# Reading the interface between a minibinder and an archaeal tRNA pseudouridine synthase

The starting design is an 84-residue minibinder with two helices and a C-terminal tail. Its target is an archaeal tRNA pseudouridine synthase, possibly just one domain of it.

Target sequence: MIAFGYHGDSFHGSQIQPDIRTVEGSLKKALKKLTWWSEGCLEICSRTDAGVSVRMNLACIILPKSLIDKISPRSMIRAINDNLPVGMVAWHVKEVTSNTRARKANFRHYLYRLEAVEDWPSNPNEELFNQACSLIEGRHDFTNLCKIEGDVDPNRVIDECSPWLDSKGEIIGVSVKARAFLWNQVRRIASAISGVVSGRISLDQLMSAMENPNIPVDLGRANSDGLILWSISHDEFNIVVNKNTINEINFTKRPQDPREYMRWLSLMRHEMAAFLEREWLIRLNLE

Starting binder: SGDYNNLTDEEVEATDAAFKAEIKGYRKQEKALIKQIEAAIAAGGEDGENTPEAKRLRRELAAVKEKHAPVTDELLRHNPTDSN

The two are predicted to dock like this:
């Protein structure tokens, strides 16, 4: 099993598509070049849309035991990375049992940088933020906070919805944890929380939208560039994760002048990319 | 051996299909009860939400949701699909 990450702007999502660079396609190509590919050898833990950045996704790769025993973990990571595009990096590998399922994680942890949402206020009310999070936590029908596709059951349990605080204790985003998320669910949660905190929607409107899933309500969908898949908890993949790093961030504050906003969005993307690169380098140096 | 899974793809699909069929049944019952609740509220005038019929139907809906929830949890425990 490998842990790997990628920049969202380098890929058109995680799933293979014709004539388009994708995360799964890039992994397959690397494994074929190494002569390590076999049909059905690759399982990826989480799917991500175009523009979503990832610190930690997981993949199971079925390899011959003789290969696993001959190549050190460090050499395996180097071989994979030598064949990956620049915007993608494998940073940990562990031998797991042959029946391990990559998708069978305990939970996924997403972060959304709410400052990237247009209506996000310069002085967010913490009490109102926590009230919006409390409505979202727990078991709900999330039909109004996801994209429905086919016959997918929209019932989920959000284990945690809480403020993402910077090094100064200021709210920069939202932290959400669940076993698995519906399509666009975190991006729609981000839009809904920003809407409540800005006054675009009321707490009663959010509560009503969640309690009445048969009455369609559009609470918006935040852009993918603010979203990070931060970590995955998996029983077969015990990595020590320094959770304090997400609270040790000193990102550039969003400007109050709307004429500077688009320049700041460009800076925001670079800062988040640099943050991920630093996280990956720390992990690569621990090998 | 490269035997990653003791179940065949057909056995995995059959298990998931059984959970999905059960969930589809509960969701159909819930939709029907929601329609009946809306009709009962409308028939009750300004106190429609507090009628015995509306309250009875809401208890029935809650009972169906209690049966539905553990089946969805079990499907996600076996085969979680994460997509953002």
């Amino acid at each position: 099993m490998i842990a790997f990450g990628y920049h969202g702007d380098s890929f058109h999502g995680s799933q293979i598509q014709p004539d388009i660079r994708t995360v799964e396609g890039s992994l397959k190509k690397a494994l074929k070049k190494l002569t390590w590919w076999s049909e059905g050898c690759l399982e990826i833990c989480s799917r991500t849309d175009a523009g979503v950045s990832v610190r930690m996704n997981l993949a199971c790769i079925i390899l011959p035991k003789s290969l696993i025993d001959k190549i050190s973990p460090r050499s395996m990571i180097r071989a994979i990375n030598d064949n990956l595009p620049v915007g993608m990096v494998a940073w940990h590998v562990k031998e797991v049992t042959s029946n391990t399922r990559a998708r069978k994680a305990n939970f996924r942890h997403y972060l959304y940088r709410l400052e990237a949402v247009e209506d996000w206020p310069s002085n967010p009310n913490e009490e109102l933020f926590n009230q919006a999070c409390s409505l979202i936590e727990g078991r709900h029908d999330f039909t109004n906070l996801c994209k429905i596709e086919g016959d997918v059951d929209p019932n989920r349990v959000i284990d945690e919805c809480s403020p993402w605080l910077d090094s100064k204790g200021e709210i920069i985003g939202v932290s959400v944890k669940a076993r698995a998320f519906l399509w666009n669910q975190v991006r729609r949660i981000a839009s809904a929380i920003s809407g409540v905190v800005s006054g675009r929607i009321s707490l009663d409107q959010l509560m009503s939208a969640m309690e009445n899933p048969n009455i369609p309500v559009d609470l918006g969908r935040a852009n993918s560039d603010g979203l990070i898949l931060w970590s995955i908890s998996h029983d077969e993949f015990n990595i020590v994760v320094n959770k304090n790093t997400i609270n040790e961030i000193n990102f550039t504050k969003r400007p109050q002048d709307p004429r500077e906003y688009m320049r700041w969005l460009s800076l925001m993307r670079h800062e988040m990319a640099a943050f991920l690169e630093r996280e990956w380098l720390i992990r690569l140096n621990l090998e | 051996s490269g035997d990653y899974n003791n179940l065949t793809d057909e056995e995995v699909e059959a298990t998931d299909a059984a959970f999905k069929a059960e969930i589809k049944g509960y969701r159909k019952q819930e939709k029907a009860l929601i329609k009946q609740i809306e009709a009962a509220i409308a028939a009750g005038g300004e106190d429609g939400e507090n009628t015995p019929e509306a309250k009875r139907l809401r208890r029935e809906l809650a009972a169906v949701k209690e049966k539905h929830a553990p089946v969805t949890d079990e499907l996600l425990r076996h085969n979680p699909t994460d997509s953002n």

Every structure and outcome here comes from computation, with no affinity measured.

The binder's Ile23 and Arg27 on the first helix, and His68 and Thr72 on the second, gather around target Asp153. Further residues of the second helix meet target Arg139, Arg156 and Arg179. The tail, ending in Asp82, Ser83 and Asn84, hydrogen-bonds to the target's backbone around Arg47 and Phe181.

All substitutions are in the binder. Each design is compared with its parent, the best design up to that point.

## A69H + R77K

On the second helix, Ala69 packs against target Arg139, while Arg77 rests on target Arg179, close to the like charge of target Lys104. Would A69H + R77K be a gain or a loss for binding?

A predicted gain, and this design becomes the parent. His69 keeps the packing and adds a hydrogen bond to target Asn155. Lys77 still rests on Arg179 but no longer crowds Lys104. The added bond, reduced repulsion or both could be responsible.

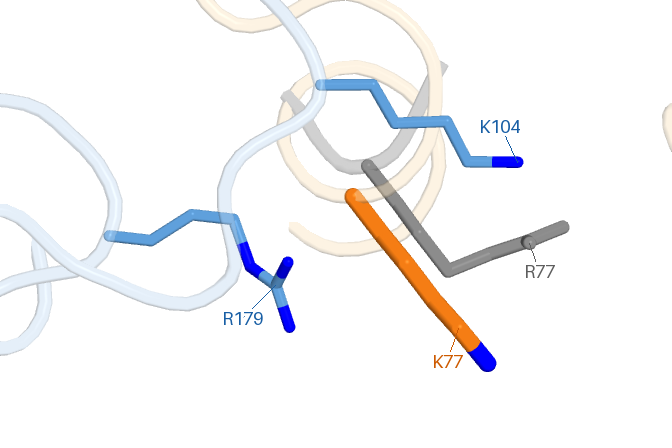
R77K beside target Lys104 and Arg179, with the old side chain in gray, the new one in orange and target residues in blue. Dashes in these pictures mark polar contacts in a single prediction; the discussion ignores those that don't recur across predictions.

## I34V

Ile34, on the first helix, packs against target Asn214. Does shortening it to valine bring stronger binding?

No, predicted binding about matches the parent's, so Ile34 stays. Valine only grazes Asn214, and binder Glu38 loses its hydrogen bond to that residue, while binder Ser83 gains packing on target Trp183. The contact with Asn214 seems to matter little.

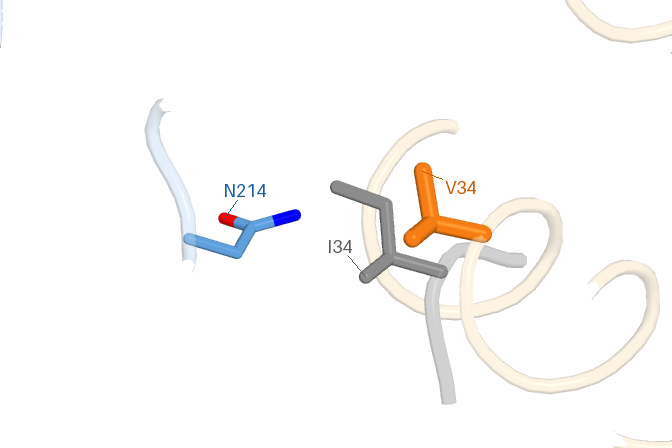
I34V beside target Asn214.

## I23V + N84P

Ile23 packs on target Asp153. The terminal Asn84 hydrogen-bonds to the backbone of target Arg47, Asp49, Gln185 and Val186, and packs on target Tyr110, Val186 and Leu227. How does predicted affinity change with I23V + N84P?

It falls steeply, and the parent stands. Val23 still touches Asp153. Pro84 makes backbone bonds with target Gln185 and Arg187 but gives up Arg47, Asp49 and Leu227, and the bond from binder Asn79 to target Arg103 also goes. Proline has neither a backbone NH nor a side-chain amide, so a disturbed tail is plausible, though valine may share the blame.

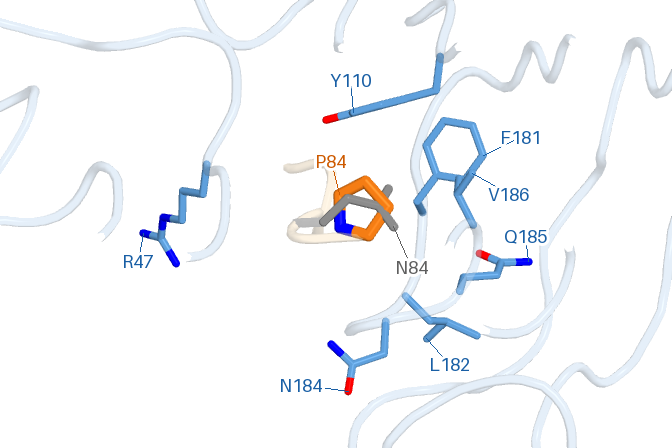
N84P among target residues including Arg47, Tyr110, Phe181, Gln185 and Val186.

## L76M

Leu76, on the second helix, packs against target Arg156. With methionine there, does the binder become less sticky toward the target?

No, it is modelled as about equally sticky, and leucine is kept. Met76 holds on to Arg156 and also reaches target Ala180, while binder Glu38 loses its bond to target Asn214. Either nonpolar side chain appears able to cover this spot.

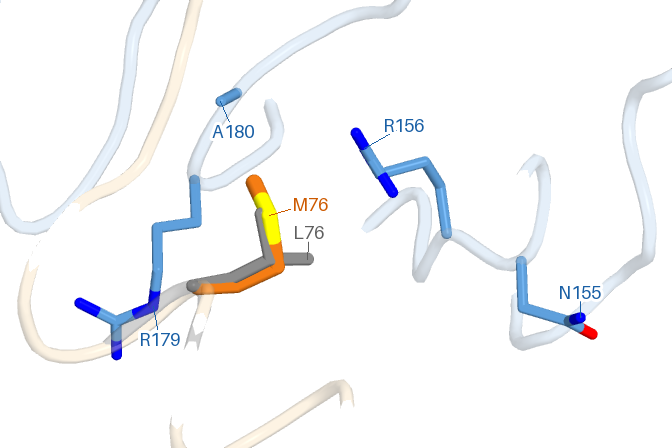
L76M with target Asn155, Arg156, Arg179 and Ala180.

## I23H + D73G

Ile23 lies against target Asp153, and Asp73 on the second helix forms a salt bridge with target Arg139. Would I23H + D73G be preferred for engaging the target?

No, the parent is expected to bind far better and is retained. The variant has no reliable placement, so its contacts cannot be read. Glycine removes the charge that paired with Arg139 and tends to loosen helices, while histidine puts a polar ring at a packing position. Either could do harm.

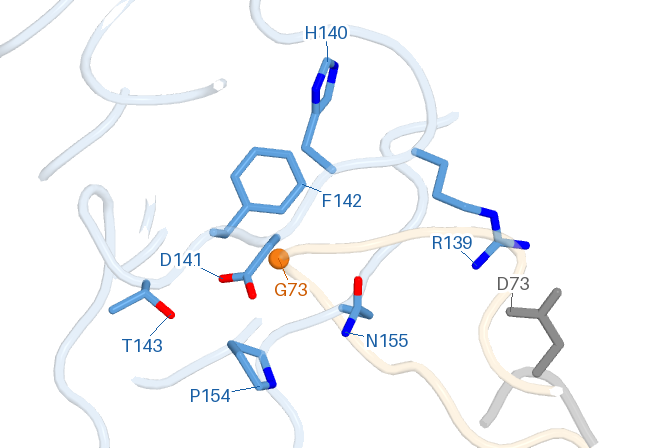
D73G, with the variant laid onto the earlier design's pose, near target Arg139, Pro154 and Asn155.

## I23Y + D82T

Here the change at Ile23, beside target Asp153, is paired with one in the tail. Asp82 hydrogen-bonds to target Ser46 and Tyr110 and to the backbone of target Arg47 and Phe181, and in the parent it forms a salt bridge with target Arg108. What effect does I23Y + D82T have?

A strongly unfavourable one in the prediction, so neither substitution is kept. The binder's position becomes uncertain. Threonine is uncharged and probably cannot replace the carboxylate's network, but the bulk of Tyr23 could also be at fault.

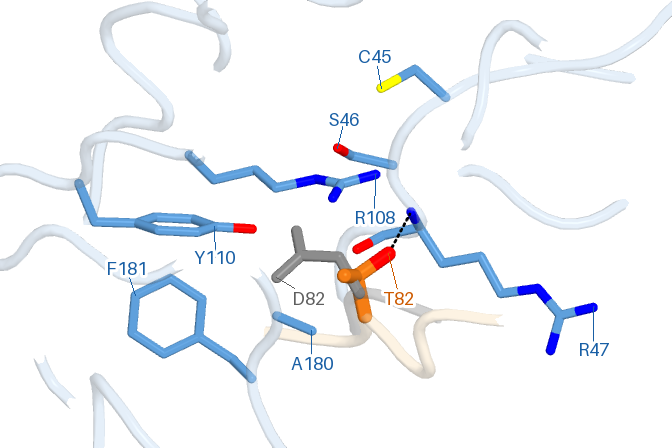
D82T among target residues including Ser46, Arg47, Arg108, Tyr110 and Phe181.

## E38V

Glu38, on the first helix, hydrogen-bonds to target Asn214. Would valine be a gain or a loss?

Neither, as computed, and the parent is unchanged. Val38 makes no lasting contact with the target, which suggests that the hydrogen bond is dispensable.

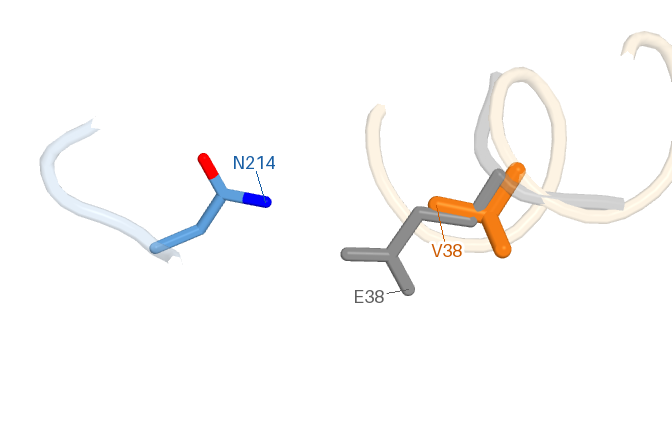
E38V beside target Asn214.

## E38D

Aspartate keeps the charge of Glu38, the partner of target Asn214, on a shorter side chain. Does E38D strengthen binding?

No, modelled binding stays about level, and Glu38 remains. Asp38 has no steady contact either, again suggesting that little depends on this position. The distant tail trades some contacts, with binder Thr81 gaining a bond to target Arg156 and binder Asn79 losing its bond to target Arg103.

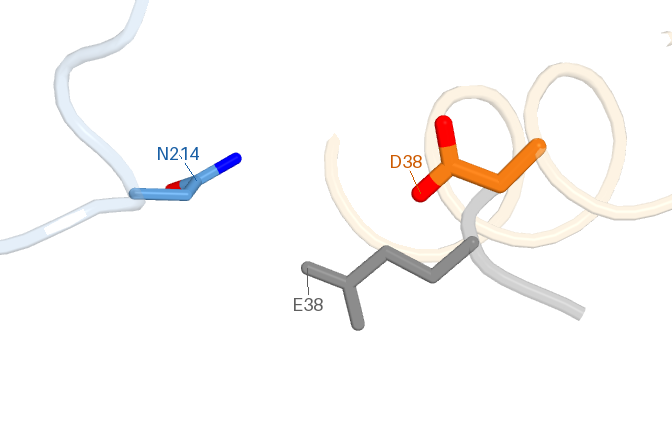
E38D beside target Asn214.

## R27A + N84M

Arg27, on the first helix, hydrogen-bonds to the backbone of target Asp151 and Val152 and packs on target Asp153. Asn84 ties the tail's tip to the target's backbone. What happens to predicted affinity with R27A + N84M?

It drops sharply, and the parent stays. No dependable binding arrangement emerges. Alanine cannot reach as arginine does, and methionine lacks asparagine's amide, so two separate anchors may weaken at once. Their shares of the loss are unknown.

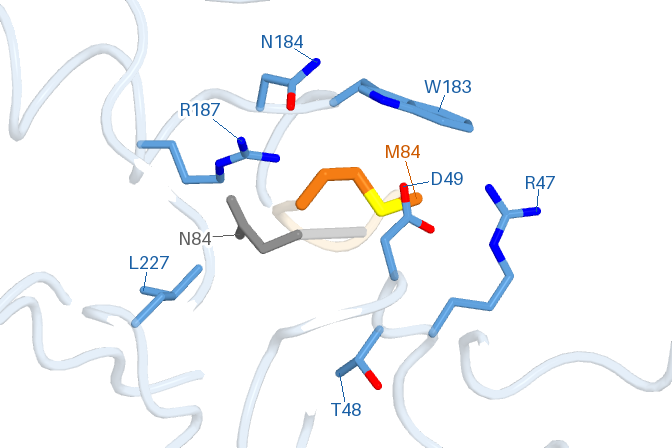
R27A's partner substitution, N84M, among target residues including Arg47, Asp49, Trp183 and Leu227.

## D9A + H78F

Asp9, early in the first helix, has no steady contact with the target. His78, at the end of the second, only brushes target Lys104. Does D9A + H78F make the binder less sticky?

No, it is predicted to be stickier, and it becomes the parent. Ala9 remains out of steady contact, the backbone of Phe78 hydrogen-bonds to target Arg101, and binder Asn6 gains a bond to target Asn99. Neither new side chain makes these bonds, so the effect is probably indirect, perhaps settling the binder's N-terminus and helix end against this target loop. Neither substitution can be credited alone.

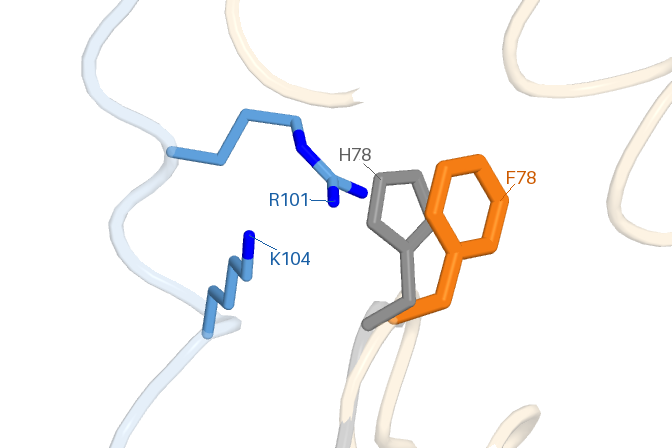
H78F with target Arg101 and Lys104.

## T72S + K77F

On the second helix, Thr72 both hydrogen-bonds to and packs on target Asp153, and Lys77 rests on target Arg179. Would T72S + K77F be preferred over the parent?

No, the parent is computed to bind much better and keeps its place. The variant cannot be positioned with confidence. Serine retains the hydroxyl but lacks the methyl group that may help hold it against Asp153, and a rigid phenyl ring may fit poorly where flexible lysine lay.

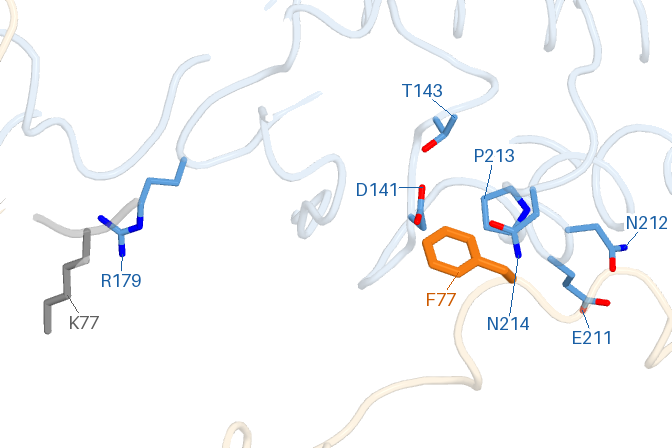
K77F, with the variant laid onto the earlier design's pose, near target Asp141, Thr143 and Arg179.

## T72R + D82H

Thr72 bonds to target Asp153, and Asp82 to target Ser46, Arg108 and Tyr110. How does T72R + D82H affect binding?

Predicted binding suffers badly, and both substitutions are dropped. Again the model offers no trustworthy complex. Arginine might seem a natural partner for Asp153, but it could be too long for threonine's place. Histidine, like threonine earlier at position 82, removes the negative charge facing Arg108.

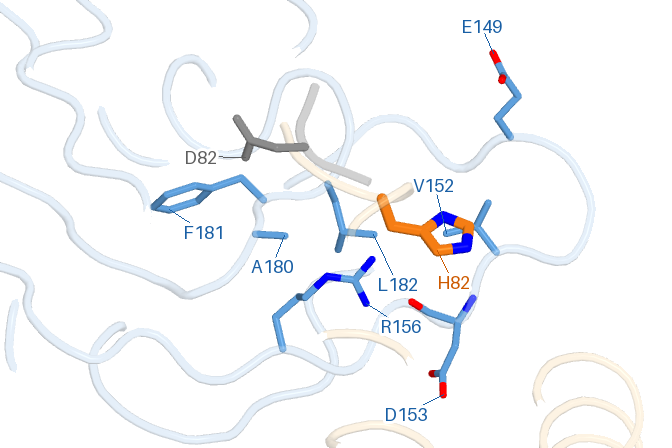
D82H, with the variant laid onto the earlier design's pose, near target Asp153, Arg156, Ala180 and Phe181.

## H69W + L76E

His69 packs on target Arg139 and hydrogen-bonds to target Asn155, while Leu76 packs on target Arg156. Is H69W + L76E a gain or a loss?

A predicted loss, milder than the steep falls above, and the parent is kept. Trp69 packs on both Arg139 and Asn155 but makes no hydrogen bond, and binder Asn79 loses its bond to target Arg103. Glu76 forms a salt bridge with Arg156. That pairing may not repay the cost of removing water from a charged group where leucine and methionine both fit, or the tryptophan may be the problem.

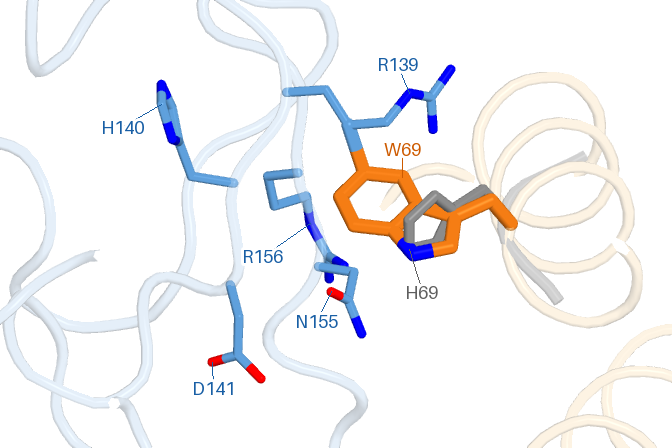
H69W with target residues including Arg139, Asn155 and Arg156.

## F78L

Phe78 meets the target through a backbone hydrogen bond to Arg101. Does leucine in its place bring stronger binding?

Yes, stronger binding is predicted, and the substitution is carried forward. Leu78 keeps the backbone bond. The backbones of binder Asp3 and Tyr4 now bond to target Lys104 and Arg101 respectively, although binder Asn79 loses a bond to Arg101. The smaller nonpolar side chain may leave the binder's N-terminus more room to approach.

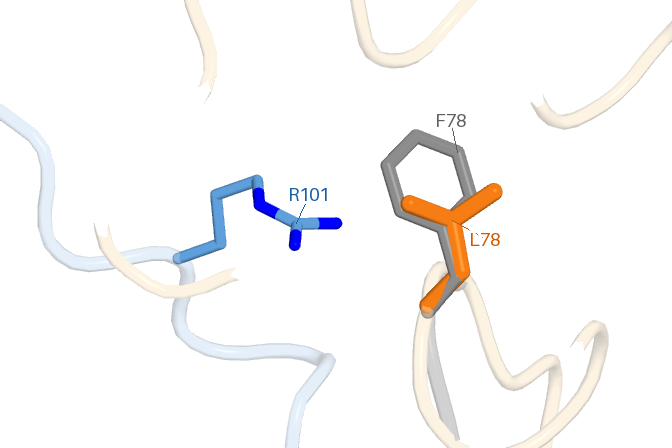
F78L beside target Arg101.

## The resulting design

This last design is the best overall, carrying D9A + A69H + R77K + H78L relative to the start. It is predicted to bind far better, with a confidently modelled interface.

Final binder: SGDYNNLTAEEVEATDAAFKAEIKGYRKQEKALIKQIEAAIAAGGEDGENTPEAKRLRRELAAVKEKHHPVTDELLKLNPTDSN

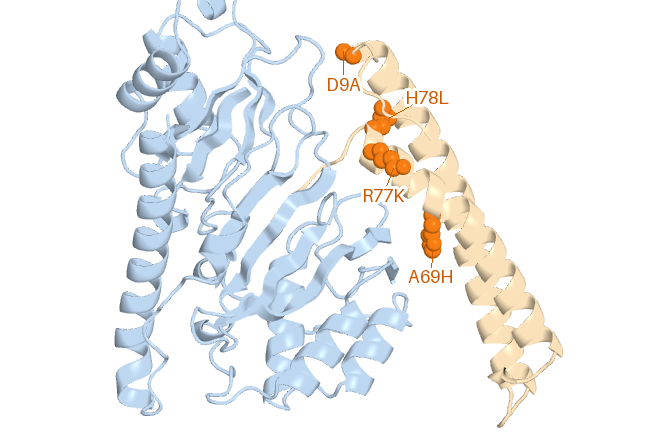
The whole final complex, with the target in pale blue, the binder in pale orange and side chains that differ from the start as orange spheres.

## What this target wants from a binder

The predictions favor keeping two anchors. One is the tail, with a carboxylate at Asp82 facing target Ser46, Arg108 and Tyr110, and an amide at Asn84 bonding to the target's backbone. The other surrounds target Asp153, using nonpolar Ile23, long, positive Arg27, and hydrogen-bonding His68 and Thr72, with acidic Asp73 nearby for target Arg139. Every design that altered these anchors fared far worse in the calculations. Each carried two substitutions, however, so no single residue is proven essential, and His68 was never varied.

Around the anchors, the predictions favor histidine at binder position 69 together with lysine at 77, and leucine or methionine at 76. They also favor leucine over phenylalanine at 78, in a design with Ala9 whose N-terminus meets target Asn99, Arg101 and Lys104. Binder positions 34 and 38, near target Asn214, appear tolerant.

They argue against shortening, enlarging or neutralising the anchor side chains, and against assuming that a new salt bridge will help: the design pairing Glu76 with target Arg156 still ranks below its parent.